Biochemist: A lone tryptophan lies among the helices of this site on the tRNA splicing endonuclease from Metallosphaera yellowstonensis. The binder is a nanobody, numbered sequentially rather than by an antibody scheme.

Target: MIETDLSHYLINLTSVKEGHYDDIVSKIIDGRIDEITDRLTELATNEENGWNKLVVYLDLRMRGKRLANSNIPNVVSVVDRSDKPTTFVMIASETRPINLVRLIKLLDLSKSLGVNVVLAIVDKYGDVTYYSLEEINLLK

Starting binder: EVQLVESGGGQVETGGSLRLSCQASGSIRFFLLVAWFRQRPGKEREFVATIIPRGSEDTYGSSVKGRFTISRDNAKSTVYLQMNSLKPEDTAVYYCYAFRKGGDSWGQGTQVTVSS

Predicted structure:
């Protein structure tokens, strides 16, 4: 039972499709909406956190950011022109609690890699608020 | 469910102008994008213009760029398509399309006829 649940969780982490959000957003920006109307509906209704991911990918791309797959669920990498990660953006919704364990793990990873962490909160209107996060040590 | 109602179609001479309206039954603040499509006689439906209500980005199909302008009025929950320098090739049924959380919606269409 416990092994089965853990195996399912790990399979979901490794089976997350990559790149399709960036491709869809590119077509929105390029005015190729006719190619993707069915995919937009499917993504927003059938994929876990799909609408929030689409909203954040679009917002970051419209801000001129270059994006890459982080291989971390609900996290997108902002990268430089050499595809080197500069910022991890964790995508969350105002209607769902944030998983603190995942956030702390992301902060630990970001510190070892020398990259920034940003939390993107999507509200009910599709507006995105970004918060810069970092661990601080008040004793030193 | 969001309903979209197009209006403002009609007959106009070559070189003329028309303004189409797409009124939504709810606030357009909820829309990720709103677009206009058209279907010319005997042709497949094609993209005309899109606006992203939360951003400043408008995009246009190549055949209408520079002649058509998409815009919005949030207070009226309406998206507009200003069509200038109309040509007979612009004769079509024009459809409003909107995408929001939970899905998409299409309007019923409004006929635009450009006479020579």
């Amino acid at each position: 039972m416990i092994e089965t649940d853990l195996s399912h969780y790990l399979i979901n982490l490794t089976s997350v499709k990559e790149g399709h959000y960036d491709d869809i957003v590119s077509k929105i920006i390029d005015g190729r909406i006719d190619e993707i109307t069915d995919r937009l509906t499917e993504l927003a209704t059938n994929e876990e956190n799909g609408w929030n991911k689409l909203v954040v990918y679009l917002d970051l791309r419209m801000r001129g950011k270059r994006l890459a797959n982080s291989n971390i669920p609900n996290v997108v990498s902002v990268v430089d022109r050499s595809d080197k990660p500069t910022t991890f953006v964790m995508i969350a919704s105002e209607t769902r609690p944030i998983n603190l364990v995942r956030l702390i793990k992301l902060l630990d990873l970001s510190k070892s890699l020398g990259v920034n962490v940003v939390l993107a909160i999507v509200d009910k209107y599709g507006d995105v608020t970004y918060y810069s996060l970092e661990e601080i040590n008040l004793l030193k | 469910e969001v309903q979209l109602v197009e209006s403002g179609g009609g007959q106009v001479e070559t070189g003329g102008s028309l303004r189409l309206s797409c009124q939504a039954s709810g606030s357009i603040r909820f829309f990720l994008l709103v677009a206009w499509f058209r279907q010319r006689p005997g042709k497949e439906r094609e993209f005309v213009a899109t606006i992203i209500p939360r951003g400043s980005e408008d995009t246009y199909g190549s055949s209408v760029k520079g002649r058509f302008t998409i815009s919005r009025d949030n207070a009226k929950s309406t998206v507009y398509l200003q069509m200038n320098s109309l040509k007979p090739e612009d004769t079509a049924v024009y459809y409003c399309y909107a995408f929001r959380k939970g899905g998409d919606s299409w309007g019923q269409g409004t006929q635009v006829t450009v006479s020579s």

Structural biologist: The structures and outcomes I describe are computed rather than measured, and real binding may differ. Each mutant is compared with the baseline, the best design so far.

Biochemist: Binder F99, in CDR3, rests against target L40, A44, L54 and that tryptophan, W51. Does F99W reduce the binder's hold?

Structural biologist: Yes, the predicted hold is reduced, so F99 stays. The new tryptophan keeps those partners and adds a hydrogen bond to the target's L40 backbone, while binder F37 gains target T37. These gains don't explain the decline; perhaps the larger ring fits less comfortably.

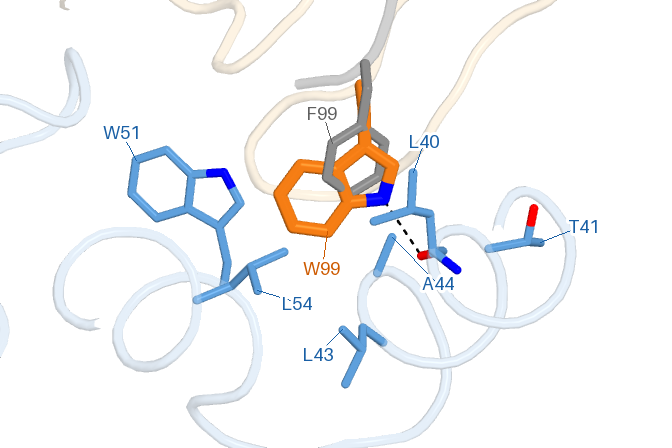
F99W beside target L40, A44, W51 and L54, with the old side chain gray, the new one orange and target residues blue. Throughout, dashed lines are the polar contacts of just the one model drawn; some don't hold up in repeat predictions, and the text doesn't count them.

Biochemist: In CDR1, L32 touches target L54, V55 and L58. Is L32K enhancing, neutral or detrimental?

Structural biologist: Detrimental, in the prediction. Lysine keeps target V55 and L58 and hydrogen-bonds to the G126 backbone, but loses L54, and binder L33 loses target I28. A charge probably suits this hydrophobic patch poorly.

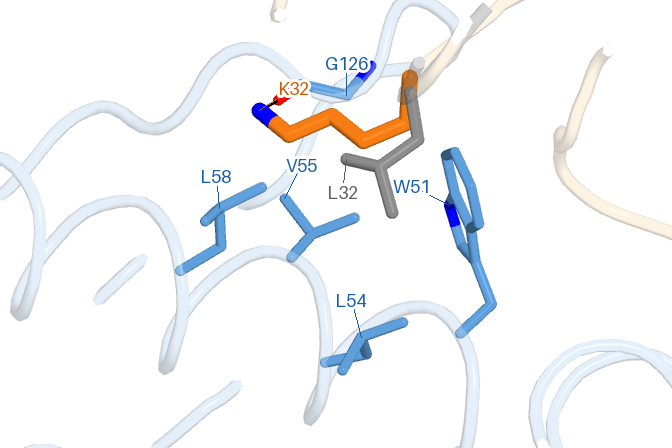
L32K with target L54, V55, L58 and G126.

Biochemist: P53, in CDR2, has no consistent contact with the target. Is it true that P53K leaves binding unaffected?

Structural biologist: No, predicted binding rises, and P53K joins the baseline. Lysine lies against target Y125 and G126, hydrogen-bonds to the Y125 backbone and forms a salt bridge with D127. Elsewhere, binder T59 gains a hydrogen bond to the target's I29 backbone, binder R54 approaches the similarly charged target R63, and binder F47 loses target I33 and D34. Lysine's reach and complementary charge seem to outweigh those costs.

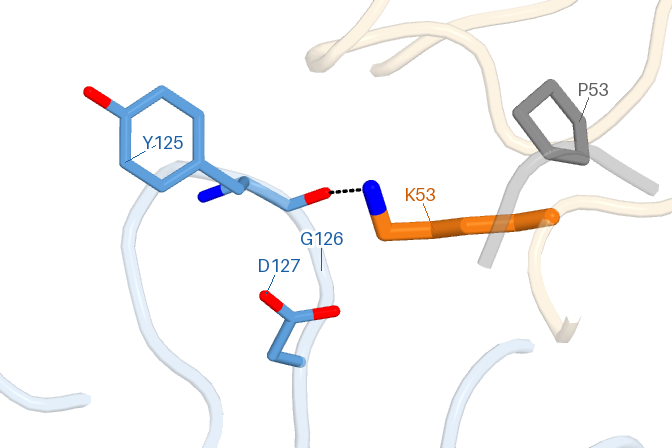
P53K with target Y125, G126 and D127.

Biochemist: Its CDR2 neighbour I52 contacts target I28, L58 and M62. Is binding impaired by I52Y?

Structural biologist: No, it is predicted to be preserved. Tyrosine keeps target I28 and M62, exchanging the L58 contact for a hydrogen bond to the I28 backbone. The trade looks roughly even, and the baseline keeps isoleucine.

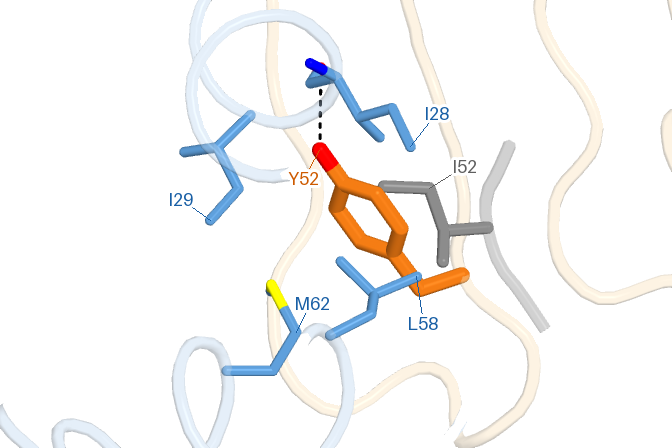
I52Y with target I28, L58 and M62.

Biochemist: D104, in CDR3, hydrogen-bonds to target T41. What's the verdict on D104N?

Structural biologist: Neutral, with modelled binding about the same, so D104 stays. Asparagine still bonds to target T41 and adds a hydrogen bond to the T37 backbone. The negative charge appears dispensable here.

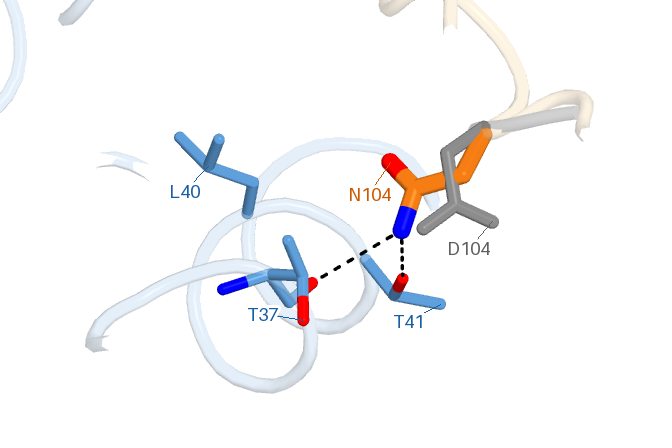
D104N with target T37 and T41.

Biochemist: In this baseline, binder L32 sits against target W51, L54 and L58. What does L32D do to binding?

Structural biologist: It greatly weakens predicted binding. The binder can't be placed reliably, so I can't describe new contacts. Burying a carboxylate among hydrophobic side chains means stripping away its water without compensation, a likely problem for lysine here too.

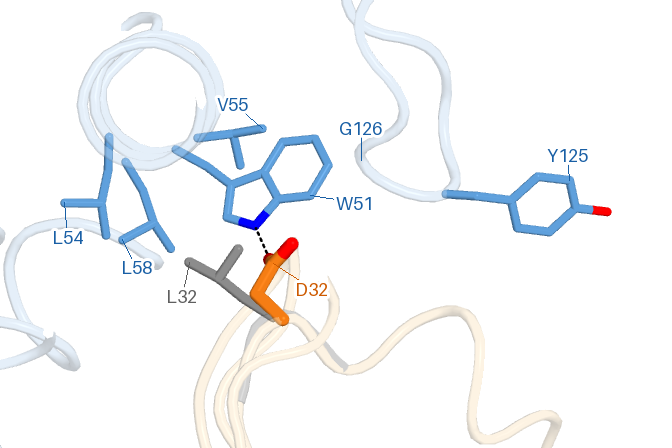
L32D with target W51, L54 and L58.

Biochemist: G102, in CDR3, only grazes target A44 and T45. Does G102K loosen the hold?

Structural biologist: No, the predicted hold becomes firmer, and G102K is carried forward alongside P53K. Lysine itself merely brushes target T45, but binder F47 regains target I33, and the binder's D104 backbone hydrogen-bonds to target T41. The benefit may be indirect, through how the loop settles.

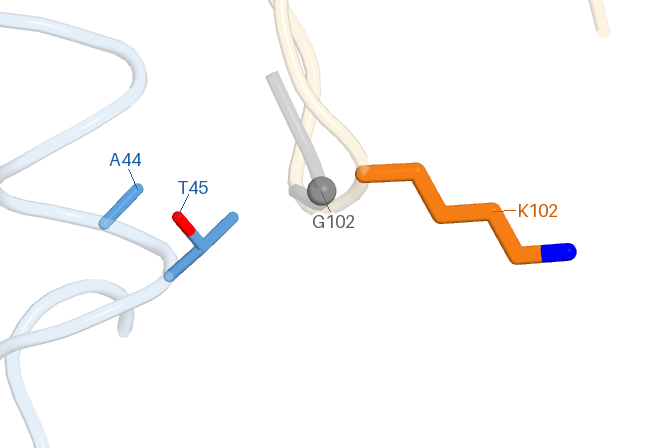
G102K with target A44 and T45.

Biochemist: Next door, binder K101 leans on target W51. How would you classify K101P?

Structural biologist: Strongly detrimental to predicted affinity. Proline still touches target W51, and binder R54 gains a salt bridge to target D127. However, binder L32 loses target V55, binder F47 loses target I33, and the backbone bond to target T41 disappears. Proline may distort CDR3, though losing lysine could itself be the cost.

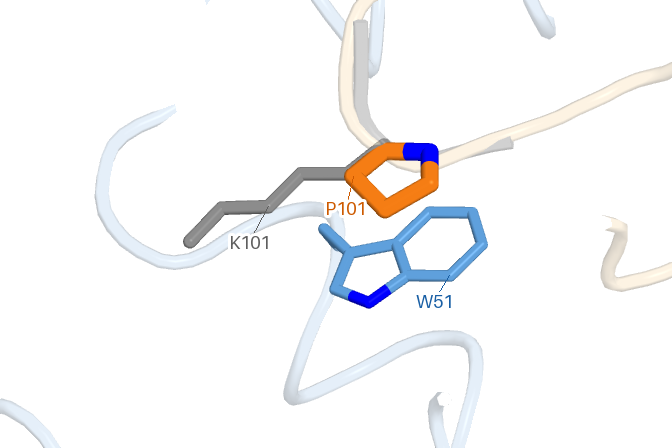
K101P with target W51.

Biochemist: R54, in CDR2, forms a salt bridge with target D59 but lies near the positive target R63. Would R54L leave binding unaffected?

Structural biologist: Yes, essentially unaffected in the prediction, and R54 stays. Leucine simply rests against target D59. Removing an attraction and a repulsion together may cancel out.

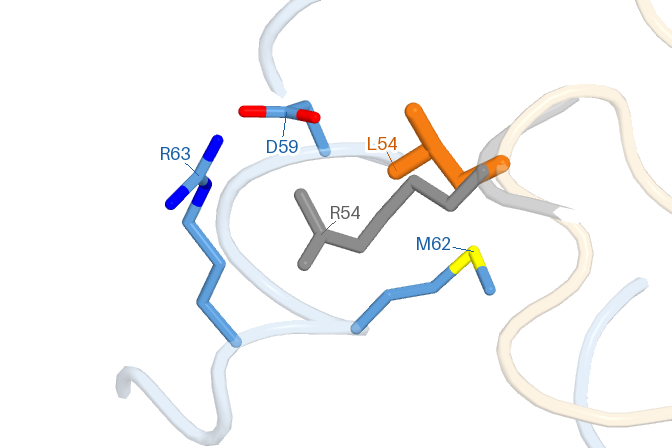
R54L with target D59 and R63.

Biochemist: Back to binder K101, lying against target W51. Is binding impaired by K101I?

Structural biologist: Yes, predicted binding is severely impaired. Isoleucine also touches target W51, so the contacts don't explain it. Taken with proline, this suggests that lysine's length, flexibility or charge matters beyond simply meeting the ring.

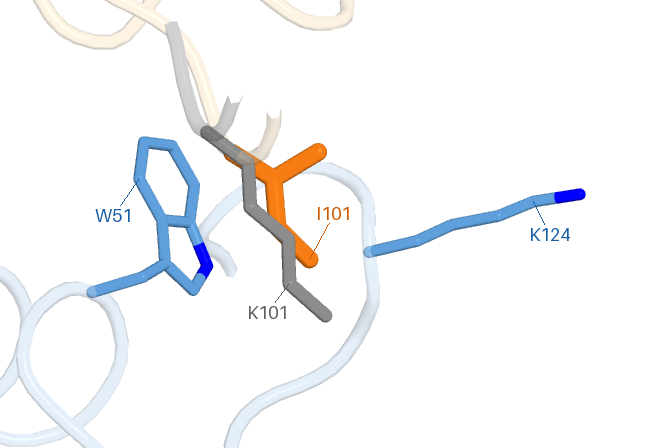
K101I with target W51 and K124.

Biochemist: G103, in CDR3, makes only glancing contact with target T41. What's the verdict on G103R?

Structural biologist: Unfavourable, with much weaker binding expected. Arginine finds no lasting partner. The backbone bond to target T41 goes, as do the contacts of binder L32 with target V55 and binder F47 with target I33. The loop may need glycine's small size or backbone freedom.

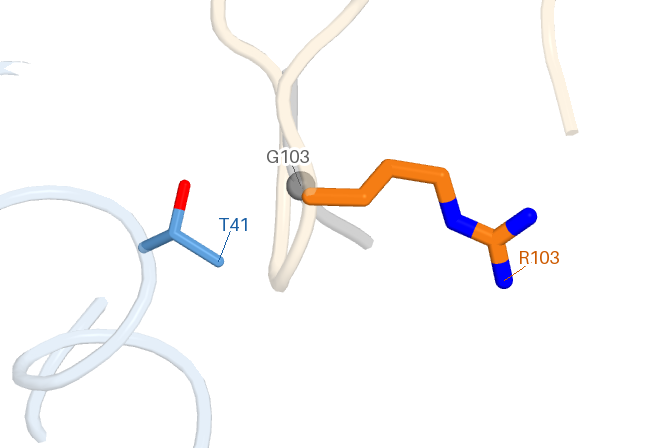
G103R with target T41.

Biochemist: E57, in CDR2, has no regular partner on the target in this baseline. What does E57S do?

Structural biologist: Nothing notable; computed binding holds steady, and E57 stays. Serine just skims target M62, so this position probably contributes little with either side chain.

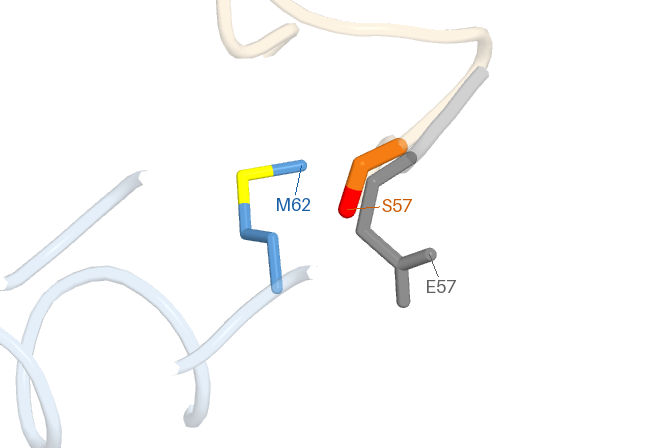
E57S with target M62.

Biochemist: Binder F99 still nestles among target L40, A44, W51 and L54. With both new lysines present, does F99W reduce the hold?

Structural biologist: Yes, the predicted hold is greatly reduced. Tryptophan again bonds to the target's L40 backbone, but now loses A44. Binder L32 loses target L54, and the backbone bond to target T41 breaks, although binder R54 gains a salt bridge to target D127. Extra bulk plausibly unsettles the surrounding interface.

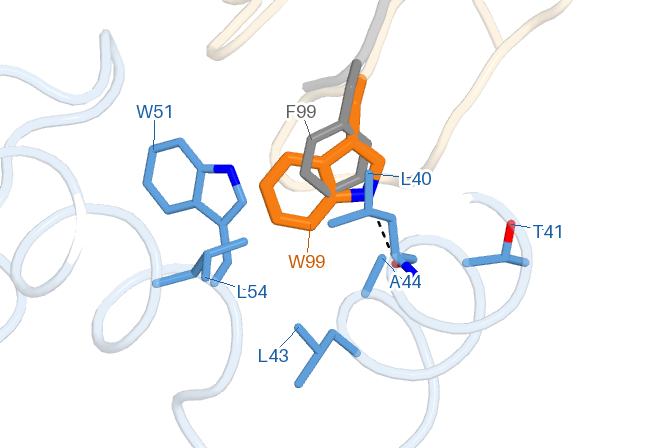
F99W with target L40, T41, A44, W51 and L54.

Biochemist: And F99M, replacing that same ring among the same target residues: enhancing, neutral or detrimental?

Structural biologist: Detrimental, by a large predicted margin. Methionine retains only target L40. Binder Y97 picks up target I33 as binder F47 loses it, binder L32 loses target V55, and the backbone bond to target T41 goes. A flexible chain apparently can't fill the space as phenylalanine does.

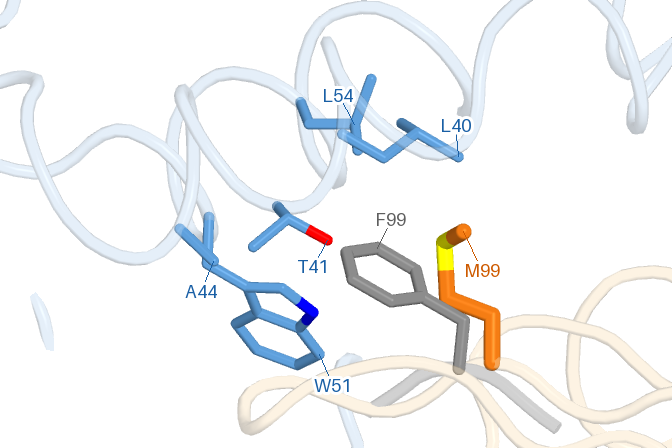
F99M with target L40, A44, W51 and L54.

Biochemist: R54E reverses the binder's charge beside target D59 and R63. Is it true that binding would be unaffected?

Structural biologist: Yes, predicted binding is essentially unaffected, and the baseline stands. That is despite glutamate lying near the negative target D59 and D127, and binder F47 losing target I33. Since positive, neutral and negative residues fare alike, water may be screening the charges here.

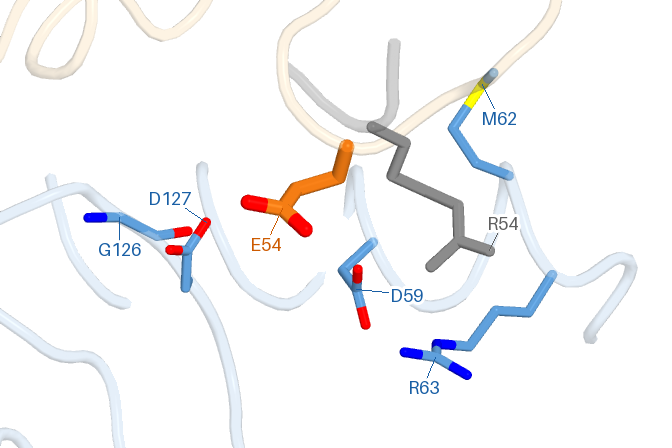
R54E with target D59, R63 and D127.

Biochemist: Returning to binder G103 and its light touch on target T41, is binding impaired by G103H?

Structural biologist: Yes, heavily, according to the prediction. Histidine hardly reaches target A44. Binder K102 gains a backbone-to-backbone hydrogen bond with that alanine, while binder D104 rests on target T41 but loses its backbone bond there. As with arginine, adding a side chain seems to rearrange the loop.

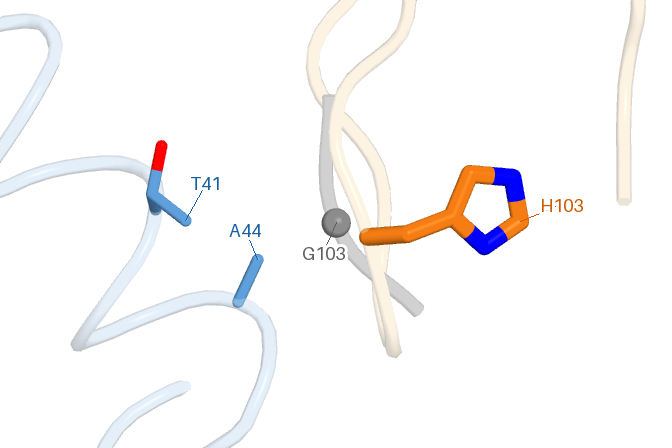
G103H with target T41 and A44.

Biochemist: F30, in CDR1, lies against target K124 and Y125. What's the verdict on F30Y?

Structural biologist: Neutral. Expected binding is about unchanged, so F30 stays. Tyrosine keeps the same partners, suggesting that the ring does the work and the hydroxyl adds little.

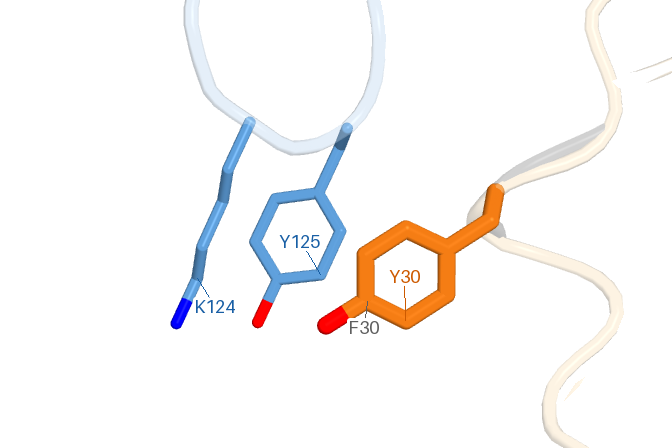
F30Y with target K124 and Y125.

Biochemist: Which design comes out best overall?

Structural biologist: P53K/G102K, which is predicted to bind far better than the starting nanobody, with a confidently modelled interface.

Its sequence is: EVQLVESGGGQVETGGSLRLSCQASGSIRFFLLVAWFRQRPGKEREFVATIIKRGSEDTYGSSVKGRFTISRDNAKSTVYLQMNSLKPEDTAVYYCYAFRKKGDSWGQGTQVTVSS

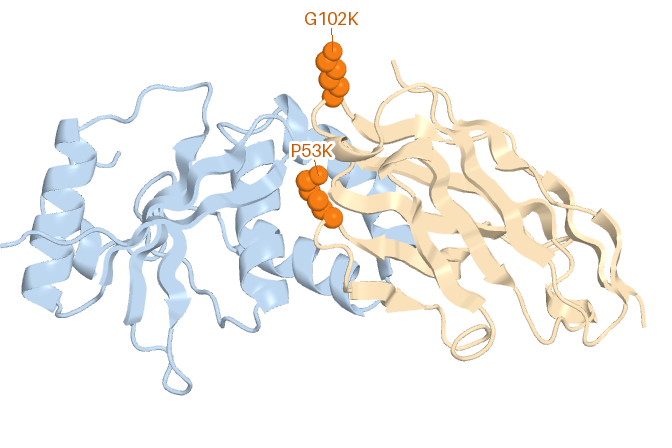
The whole final complex, with the target pale blue, the binder pale orange and the P53K/G102K side chains as orange spheres.

Biochemist: So what does this target want from a binder?

Structural biologist: The predictions favour a closely fitted hydrophobic centre, with binder F99 and L32 against target W51 and its helical neighbours. Phenylalanine does better than tryptophan or methionine, and leucine better than either charge tried. Binder L33, F37, F47 and T50 cover target I33, and binder Y97 and W106 meet target T37, though no mutant tests them.

Around that centre, they favour lysine at binder position 53, reaching target Y125 and D127, and accept either phenylalanine or tyrosine at position 30. In CDR3, they favour K101 against target W51, lysine at 102 and glycine at 103, with the binder's D104 backbone bonded to target T41. Binder positions 52, 54, 57 and 104 tolerate the changes tried without improving.

The changes to avoid, on these predictions, are charging binder L32, resizing F99, swapping K101 for proline or isoleucine, and adding bulk at G103. An extra hydrogen bond alone is no assurance of better predicted binding.